Researcher: The surface in question is on HNS binding protein from the phage genus Teetrevirus. It is mostly helical, mixing greasy side chains with many acidic ones. A nanobody covers it, and both chains are numbered sequentially as shown.
Target: MGMNKQLKVTFNVTATMSDEQEAEFVQTLKEMAKNPKRGPYFDNILVAALTNGPEGAFEQMLKQGLREFVKEELGKECARSVDEFILKVAPAKVEVIR
Starting nanobody: QVQLVESGGGSVQAGGSLRLSCAASGNTSSIKILGWFRQAPGKEREGVAALETGDGRTYYADSVKGRFTVSLDNAKNTVYLQMNSLKPEDTALYYCAAGVLFFAPSFSSEKGYNYWGQGTQVTVSA

Here is the predicted structure of the unmutated complex.
């Protein structure tokens, strides 16, 4: 016997690049496109750049980064505390607000 | 492109200290985070410490907090890992890594690091 509850947490995030930060971001994308060891994490960002330009790459980077942050930081912190109950974190759903 | 070369590894008795160095060359202005990872025999590689180049914020694994210090010398493009109060469980091959992503995963996730050094061995004897 015991209790099992599922919760949904929703909050908004705002991210902004200055013109200078965008120029640096675009240069970083170009440099990483030449890196044969860049891996699938960055590959997804580059595909978004090809599909939707720098804004698309920025959106993809934020979505991947937030999902990974929830998994690696919140998920691990929740998993450490098992004395009183078990708390697990599902993969985060991240949507762009249009 | 960025190249990373580690040095400073070696053998030391428990309780001792070592300082690792990682010299960065190439397009070092693109680096947003510098990290140290380690891999002990038979274990997965794990994040140890990291430093963000923009604001100098540092991160440490719980197992090394208070004993290890990461720092950066911008003039030399060199990141350091000062390791004090070393324990046998600190024995590992230590890697320097650099990331260029603005919004990377956690400091300990290998996914956020695009360039890696060859590693330098640290051995701590009882």
């Amino acid at each position: 016997m015991g209790m099992n509850k599922q919760l949904k947490v929703t909050f908004n995030v705002t991210a902004t690049m200055s013109d200078e930060q965008e120029a640096e971001f675009v240069q970083t994308l170009k440099e990483m496109a030449k890196n044969p060891k860049r891996g699938p994490y960055f590959d997804n960002i580059l595909v978004a750049a090809l599909t939707n330009g720098p804004e698309g790459a920025f959106e993809q980077m934020l979505k991947q980064g937030l999902r990974e942050f929830v998994k690696e930081e919140l998920g691990k912190e929740c998993a450490r505390s098992v004395d009183e109950f078990i708390l697990k974190v599902a993969p985060a759903k991240v949507e762009v607000i249009r | 492109q960025v190249q990373l070369v580690e040095s400073g590894g070696g053998s030391v008795q428990a309780g001792g200290s070592l300082r690792l160095s990682c010299a960065a060359s190439g397009n070092t202005s693109s680096i947003k985070i510098l990290g140290w990872f380690r891999q002990a025999p038979g274990k997965e590689r794990e994040g140890v410490a990291a430093l963000e180049t923009g604001d100098g914020r540092t991160y440490y694994a719980d197992s090394v907090k208070g004993r290890f210090t990461v720092s950066l010398d911008n003039a030399k493009n060199t990141v350091y890992l000062q390791m004090n109060s070393l324990k046998p469980e600190d024995t590992a091959l230590y890697y320097c890594a650099a990331g260029v992503l603005f919004f990377a995963p956690s400091f300990s996730s290998e996914k956020g690091y695009n360039y890696w050094g060859q590693g330098t061995q640290v051995t701590v004897s009882a």
What does the nanobody hold on to?

Modeller: Mostly its CDR3 loop does the holding. L101 packs on the target's Y41 and F42, F102 on M17, E24, F25 and M61, and F103 on L62, G65 and L66. V100 lies against T28 and M32. Around these, binder K111 forms a salt bridge with E68, K32 in CDR1 forms one with E24, and Q1 hydrogen-bonds to E31. All of this is computed: nobody has made or tested any of these binders, and every statement about binding is a prediction.

Researcher: The first mutant carries F102P and Y115N, both in CDR3. F102 has the broad greasy contact you describe, and Y115 packs on the target's N35. What happens?

Modeller: It scores far above the parent and becomes the new parent. P102 keeps F25 and M61 but gives up M17 and E24, while N115 only grazes N35. Nearby, L101 now reaches M32 as well. Proline is rigid, so it may help hold the loop in a binding shape, though the two substitutions arrive together and neither can be credited alone.

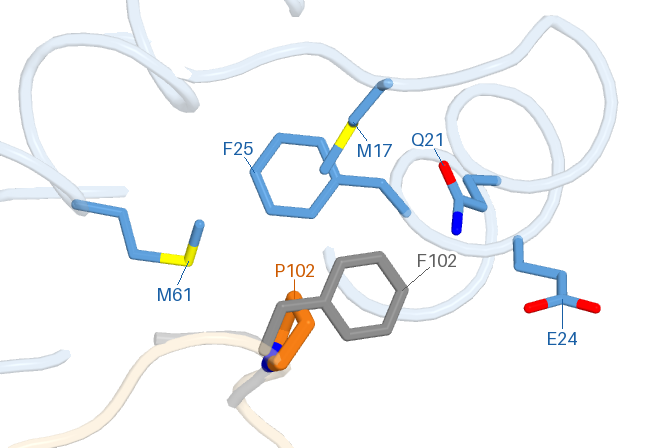
F102P beside the target's M17, Q21, E24, F25 and M61, with the old side chain gray, the new one orange and the target's residues blue. Throughout, dashed lines are the polar contacts of just the one model drawn; some don't hold up in repeat predictions, and the text doesn't count them.

Researcher: Does position 102 need proline, or just something small? The next mutant has P102A, which replaces the contact with F25 and M61, and S108N, at a CDR3 position with no steady target contact.

Modeller: This one scores below the parent, which stays. A102 has no lasting contact with the target, and N108 merely brushes K76. The backbone of V2 gains a hydrogen bond to E31, and S30 packs there too, but that doesn't make up the difference. Alanine probably offers too little surface to replace proline's packing.

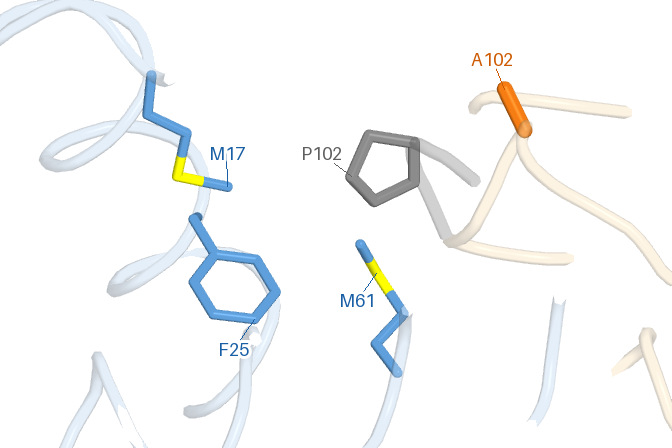
P102A beside the target's M17, F25 and M61.

Researcher: Then try size instead. P102F puts the phenylalanine back where proline meets F25 and M61, and D55T changes a CDR2 residue that has no steady contact.

Modeller: The mutant scores far below the parent, so the parent is unchanged. The model doesn't settle on a pose it trusts, which leaves no new contacts to read. The drop fits the idea that proline's stiffness matters at 102, but D55T changes too, and the contacts can't separate them.

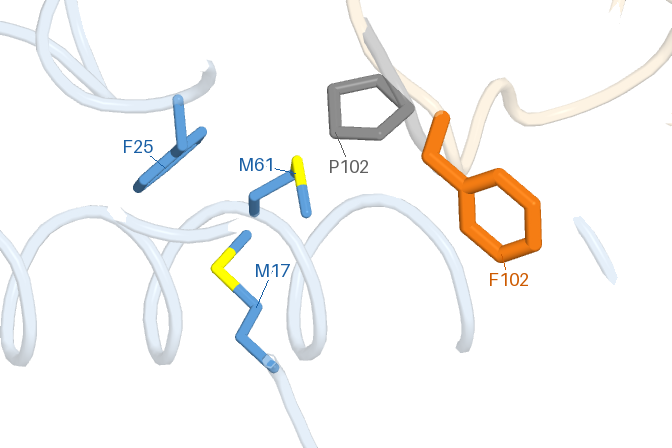
P102F beside the target's M17, F25 and M61.

Researcher: Tyrosine is aromatic too, but has a polar end. Here P102Y comes with Y113K, also in CDR3, where the parent's Y113 lies lightly against the target's R38 and F42.

Modeller: Again the score is far below, and the parent holds. No reliable placement emerges for either new side chain. One plausible factor is charge: a lysine at 113 would bring a positive group towards R38, which is also positive. How much each substitution contributes stays open.

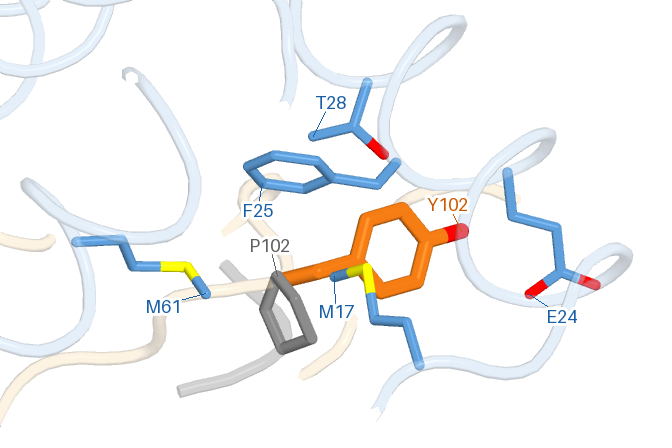
P102Y, laid onto the earlier design's pose, beside the target's M17, E24, F25, T28 and M61.

Researcher: Moving along the loop, V100L enlarges a greasy residue that packs on T28 and M32. G54K comes with it, in CDR2, where the glycine touches nothing steadily.

Modeller: That mutant scores above the parent and replaces it. L100 packs on E31 and M32, letting go of T28, while K54 still has no steady partner. V2 and S30 both settle against E31, and V2's backbone hydrogen-bonds to it; N114 loses its packing on R38. Leucine's extra bulk probably suits greasy M32, though G54K can't be ruled out as a contributor.

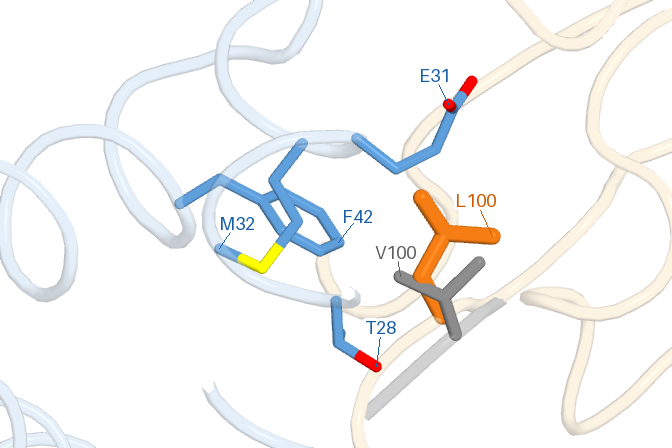
V100L beside the target's T28, E31, M32 and F42.

Researcher: Now S109R, in CDR3, where the serine hydrogen-bonds to the target's E72. An arginine facing an acid sounds reasonable. Its companion is P102V, replacing the proline on F25 and M61.

Modeller: On paper the charges match, yet the mutant scores far below the parent, which is kept. The predicted complex has no pose worth trusting, so whether R109 ever meets E72 can't be said. Valine is greasy but lacks proline's rigid ring, which may be part of the problem.

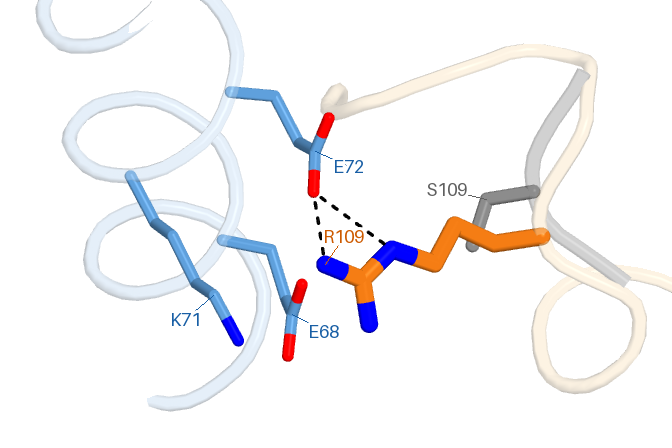
S109R beside the target's E68, K71 and E72.

Researcher: What about CDR1? S29R and S30L change neighbours: S29 has no steady contact, and S30 packs on E31.

Modeller: Both are carried forward, because this mutant scores above the parent. R29 forms a salt bridge with E24, and L30 packs on Q27 as well as E31. In CDR3, S106 also comes to rest on E72. Opposite charges pairing at 29 and a larger side chain at 30 are the likely reasons, with no way yet to divide the gain between them.

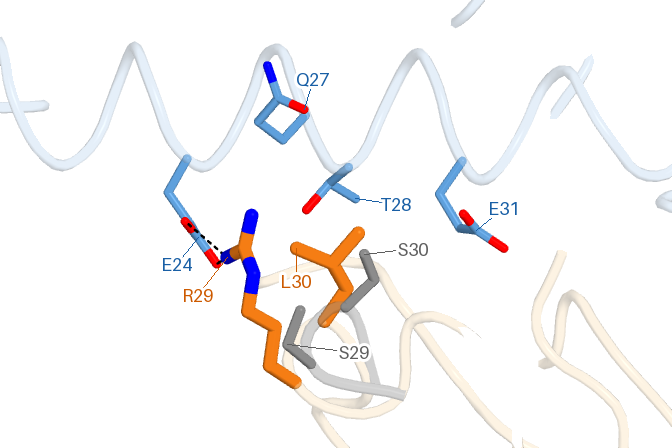
S29R and S30L beside the target's E24, Q27, T28 and E31.

Researcher: R29 now sits on E24, so is the other CDR1 positive charge still needed? K32N removes a lysine that lies only loosely against E24 and T28. P102I comes with it, at the proline touching F25 and M61.

Modeller: The result is below the parent, and neither substitution is kept. N32 has no steady contact, and I102 holds M61 but not F25. Further along, L101 slips off I45 and N114 off M32. Isoleucine seems a poor stand-in for proline despite being greasy, while losing the lysine's charge near E24 may also cost something.

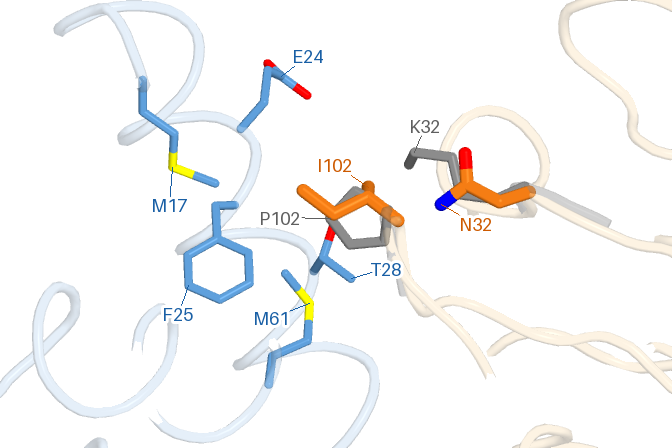
P102I and K32N beside the target's M17, E24, F25, T28 and M61.

Researcher: If leucine suits position 100, a larger ring might too. L100F replaces the side chain on E31 and M32, and P105A trims a CDR3 proline that packs on Y41 and E68.

Modeller: This mutant scores far below the parent, which remains in place. F100 actually touches more, adding T28 to E31 and M32. But A105 keeps only E68, P102 loses F25, and N114 loses M32. Q1 picks up hydrogen bonds to E31 and to the backbone of K34. The smaller alanine giving up Y41 is a likely cost; whether F100 also hurts is unclear.

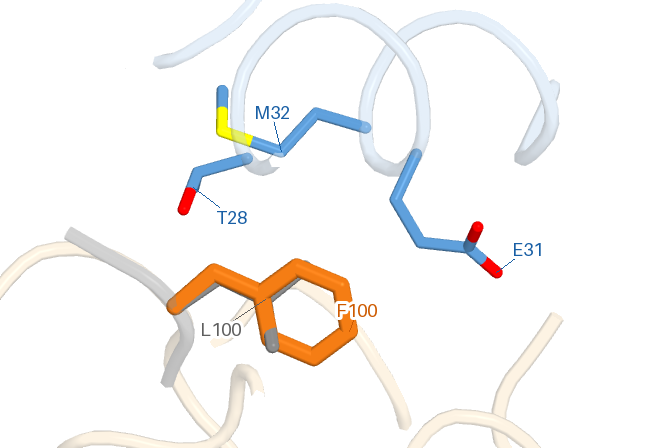
L100F beside the target's T28, E31 and M32.

Researcher: Can the other CDR3 phenylalanine become a proline, as 102 did? F103P replaces a ring packed on M61, L62, G65 and L66. With it, P105L swaps the proline on Y41 and E68 for a greasy, more flexible residue.

Modeller: Far below the parent, so nothing changes. The model finds no dependable arrangement, and the new contacts can't be described. The simplest inference is that proline is too small to cover the greasy patch that F103 fills, but P105L may share the blame.

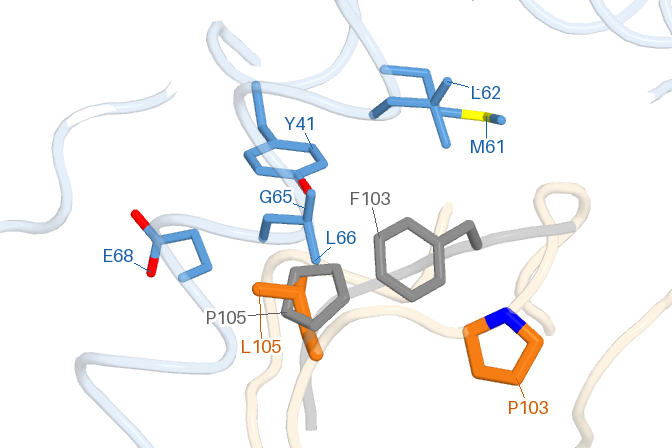
P105L and F103P beside the target's Y41, M61, L62, G65, L66 and E68.

Researcher: Back to CDR1, to test the leucine at 30. L30T makes it smaller and more polar where it packs on Q27 and E31, while Y113L removes the ring resting lightly by R38 and F42.

Modeller: The parent survives this one too, as the mutant scores below it. T30 only skims Q27, T28 and E31, and L113 keeps a faint touch on F42 without R38. Threonine's smaller greasy surface probably explains the looser contact at 30, though Y113L may contribute to the lower score.

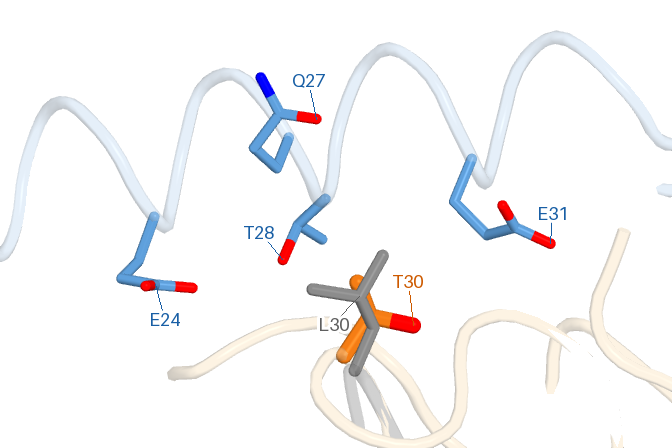
L30T beside the target's E24, Q27, T28 and E31.

Researcher: And a bulkier choice there? L30Y puts a ring at the same spot on Q27 and E31, and N115Y restores the starting tyrosine where N115 grazes N35.

Modeller: It scores below the parent, and both substitutions are dropped. Y30 packs on the same two residues as leucine did, and Y115 packs on N35 again. Q1 and S109 gain hydrogen bonds, but V2 loses its hold on E31 and N114 leaves M32. With gains and losses this mixed, the contacts don't settle the cause.

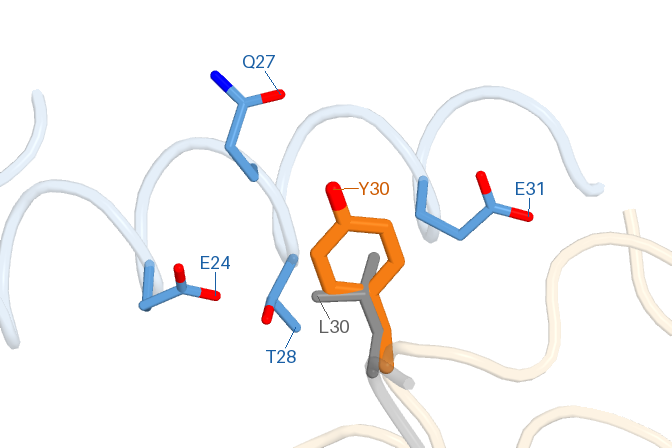
L30Y beside the target's E24, Q27, T28 and E31.

Researcher: Next, the charge at 29. R29F removes the salt bridge with E24. N114D, in CDR3, changes an asparagine that packs on M32 and F42 and whose backbone hydrogen-bonds to N35.

Modeller: The score falls below the parent, which stays. F29 just brushes Q27. K32 takes up a salt bridge with E24, so that acid isn't left alone. D114 keeps the backbone hydrogen bond and F42, but trades M32 for R38. Phenylalanine has no charge to offer E24, a likely part of the loss, though N114D could matter as well.

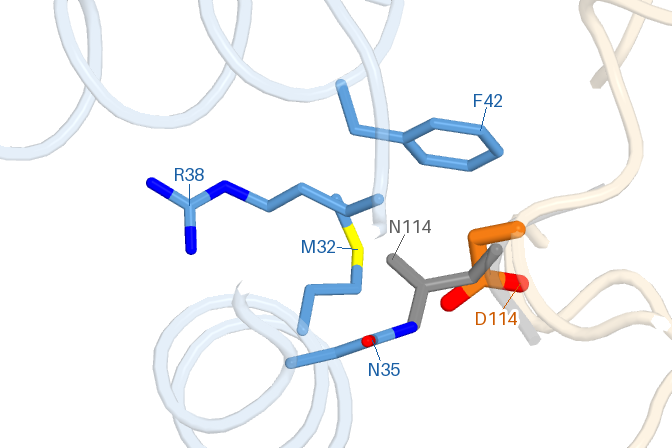
N114D beside the target's M32, N35, R38 and F42.

Researcher: Two neighbours near the end of CDR3 now: G112D, where the glycine lightly touches F42, and Y113S, where the tyrosine grazes R38 and F42.

Modeller: They send the score far below the parent, so they go no further. D112 still just touches F42, and S113 brushes G39 and F42. Meanwhile P105 moves off Y41 towards G65 and F69. Serine lacks the tyrosine's ring, but these direct contacts are too slight to explain so large a drop.

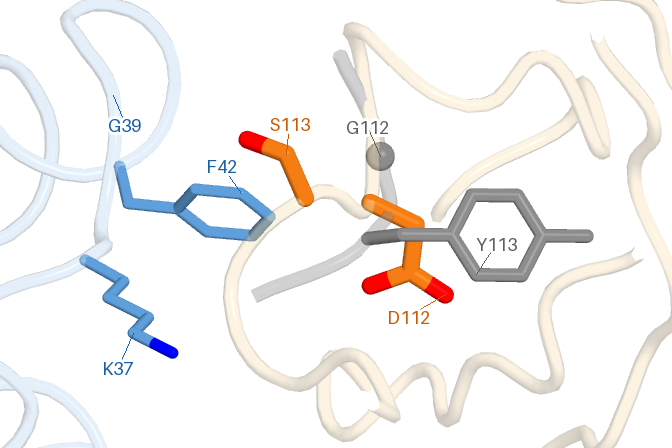
G112D and Y113S beside the target's K37, G39 and F42.

Researcher: K111 packs on Y41 and E68 and has a salt bridge with E68, but it also sits near K71, a like charge. K111S removes both effects. Y113K joins it, beside R38 and F42.

Modeller: The mutant scores far below the parent, which is retained. No credible pose comes out. Serine can't form the salt bridge with E68, and that loss may well outweigh any relief from K71. Y113K again places a positive charge near R38, so the two effects remain tangled.

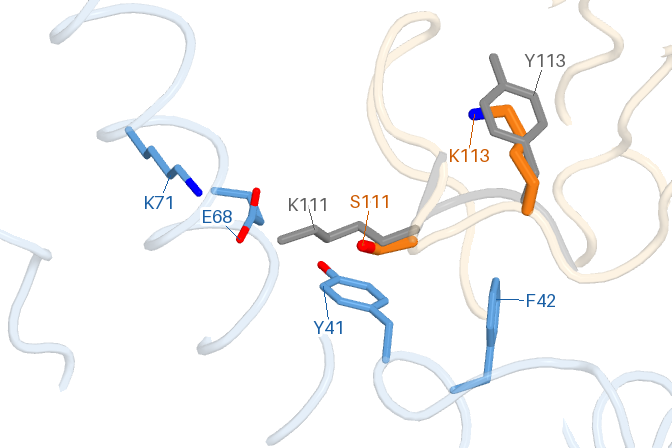
K111S and Y113K, laid onto the earlier design's pose, beside the target's Y41, F42, E68 and K71.

Researcher: Finally, filling space: G112F adds a ring where glycine barely meets F42, and N115M lengthens the residue near N35.

Modeller: It scores below the parent despite new contacts. F112 packs on Y41 and E68, M115 on E31 and N35, and K32 pairs with E24. P105, however, leaves Y41 for G65 and F69. Perhaps the bulky ring displaces it, but the contacts alone don't account for the result.

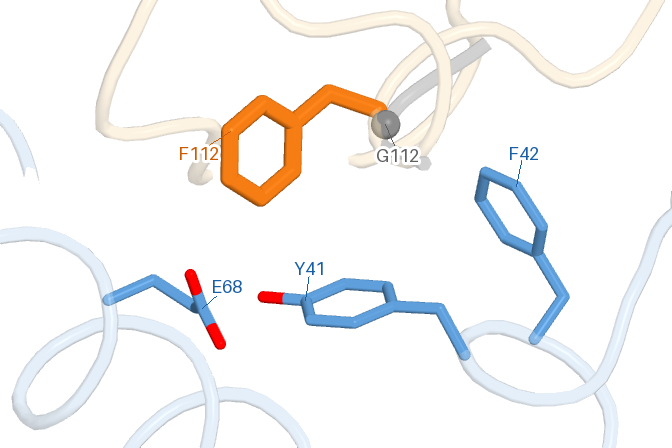
G112F beside the target's Y41, F42 and E68.

Researcher: So which design stands at the end?

Modeller: The mutant that brought in S29R and S30L, which also carries F102P, Y115N, G54K and V100L. It scores far above the starting nanobody, and its predicted interface is moderately confident.
Best design: QVQLVESGGGSVQAGGSLRLSCAASGNTRLIKILGWFRQAPGKEREGVAALETKDGRTYYADSVKGRFTVSLDNAKNTVYLQMNSLKPEDTALYYCAAGLLPFAPSFSSEKGYNNWGQGTQVTVSA

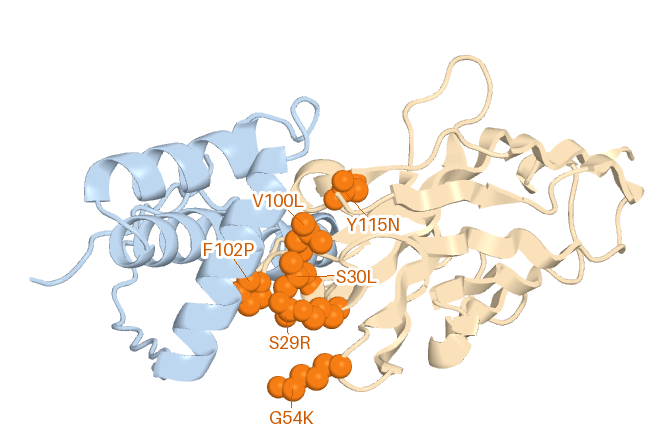
The whole complex, with the target pale blue, the binder pale orange and the side chains that differ from the start shown as orange spheres.

Researcher: What does this target want from a binder?

Modeller: The predictions favor a CDR3 with a greasy core. L101 covers M32, Y41, F42, I45 and M61, and F103 covers M61, L62, G65 and L66; the one mutant replacing F103, with proline, falls far. Position 102 favors proline: alanine, valine, isoleucine, phenylalanine and tyrosine all score lower there, though always beside a second substitution. Leucine at 100 looks better than valine, while phenylalanine is tested only alongside P105A. Keeping P105 on Y41 and E68 also looks wise.

Charge should answer the target's acids: K111 for E68, and R29 for E24, with K32 close by. Matching charges on paper isn't enough, as S109R shows. At position 30, leucine's greasy bulk against Q27 and E31 is favored over threonine or tyrosine, again with doubt from paired substitutions.

Near the end of CDR3, the predictions favor leaving G112 and Y113 alone, and especially avoiding lysine at 113 near R38. Asparagine at 115 belongs to the best design, but its own share is never isolated. Above all, extra contacts don't guarantee a better score: a new side chain has to leave its neighbours' packing intact.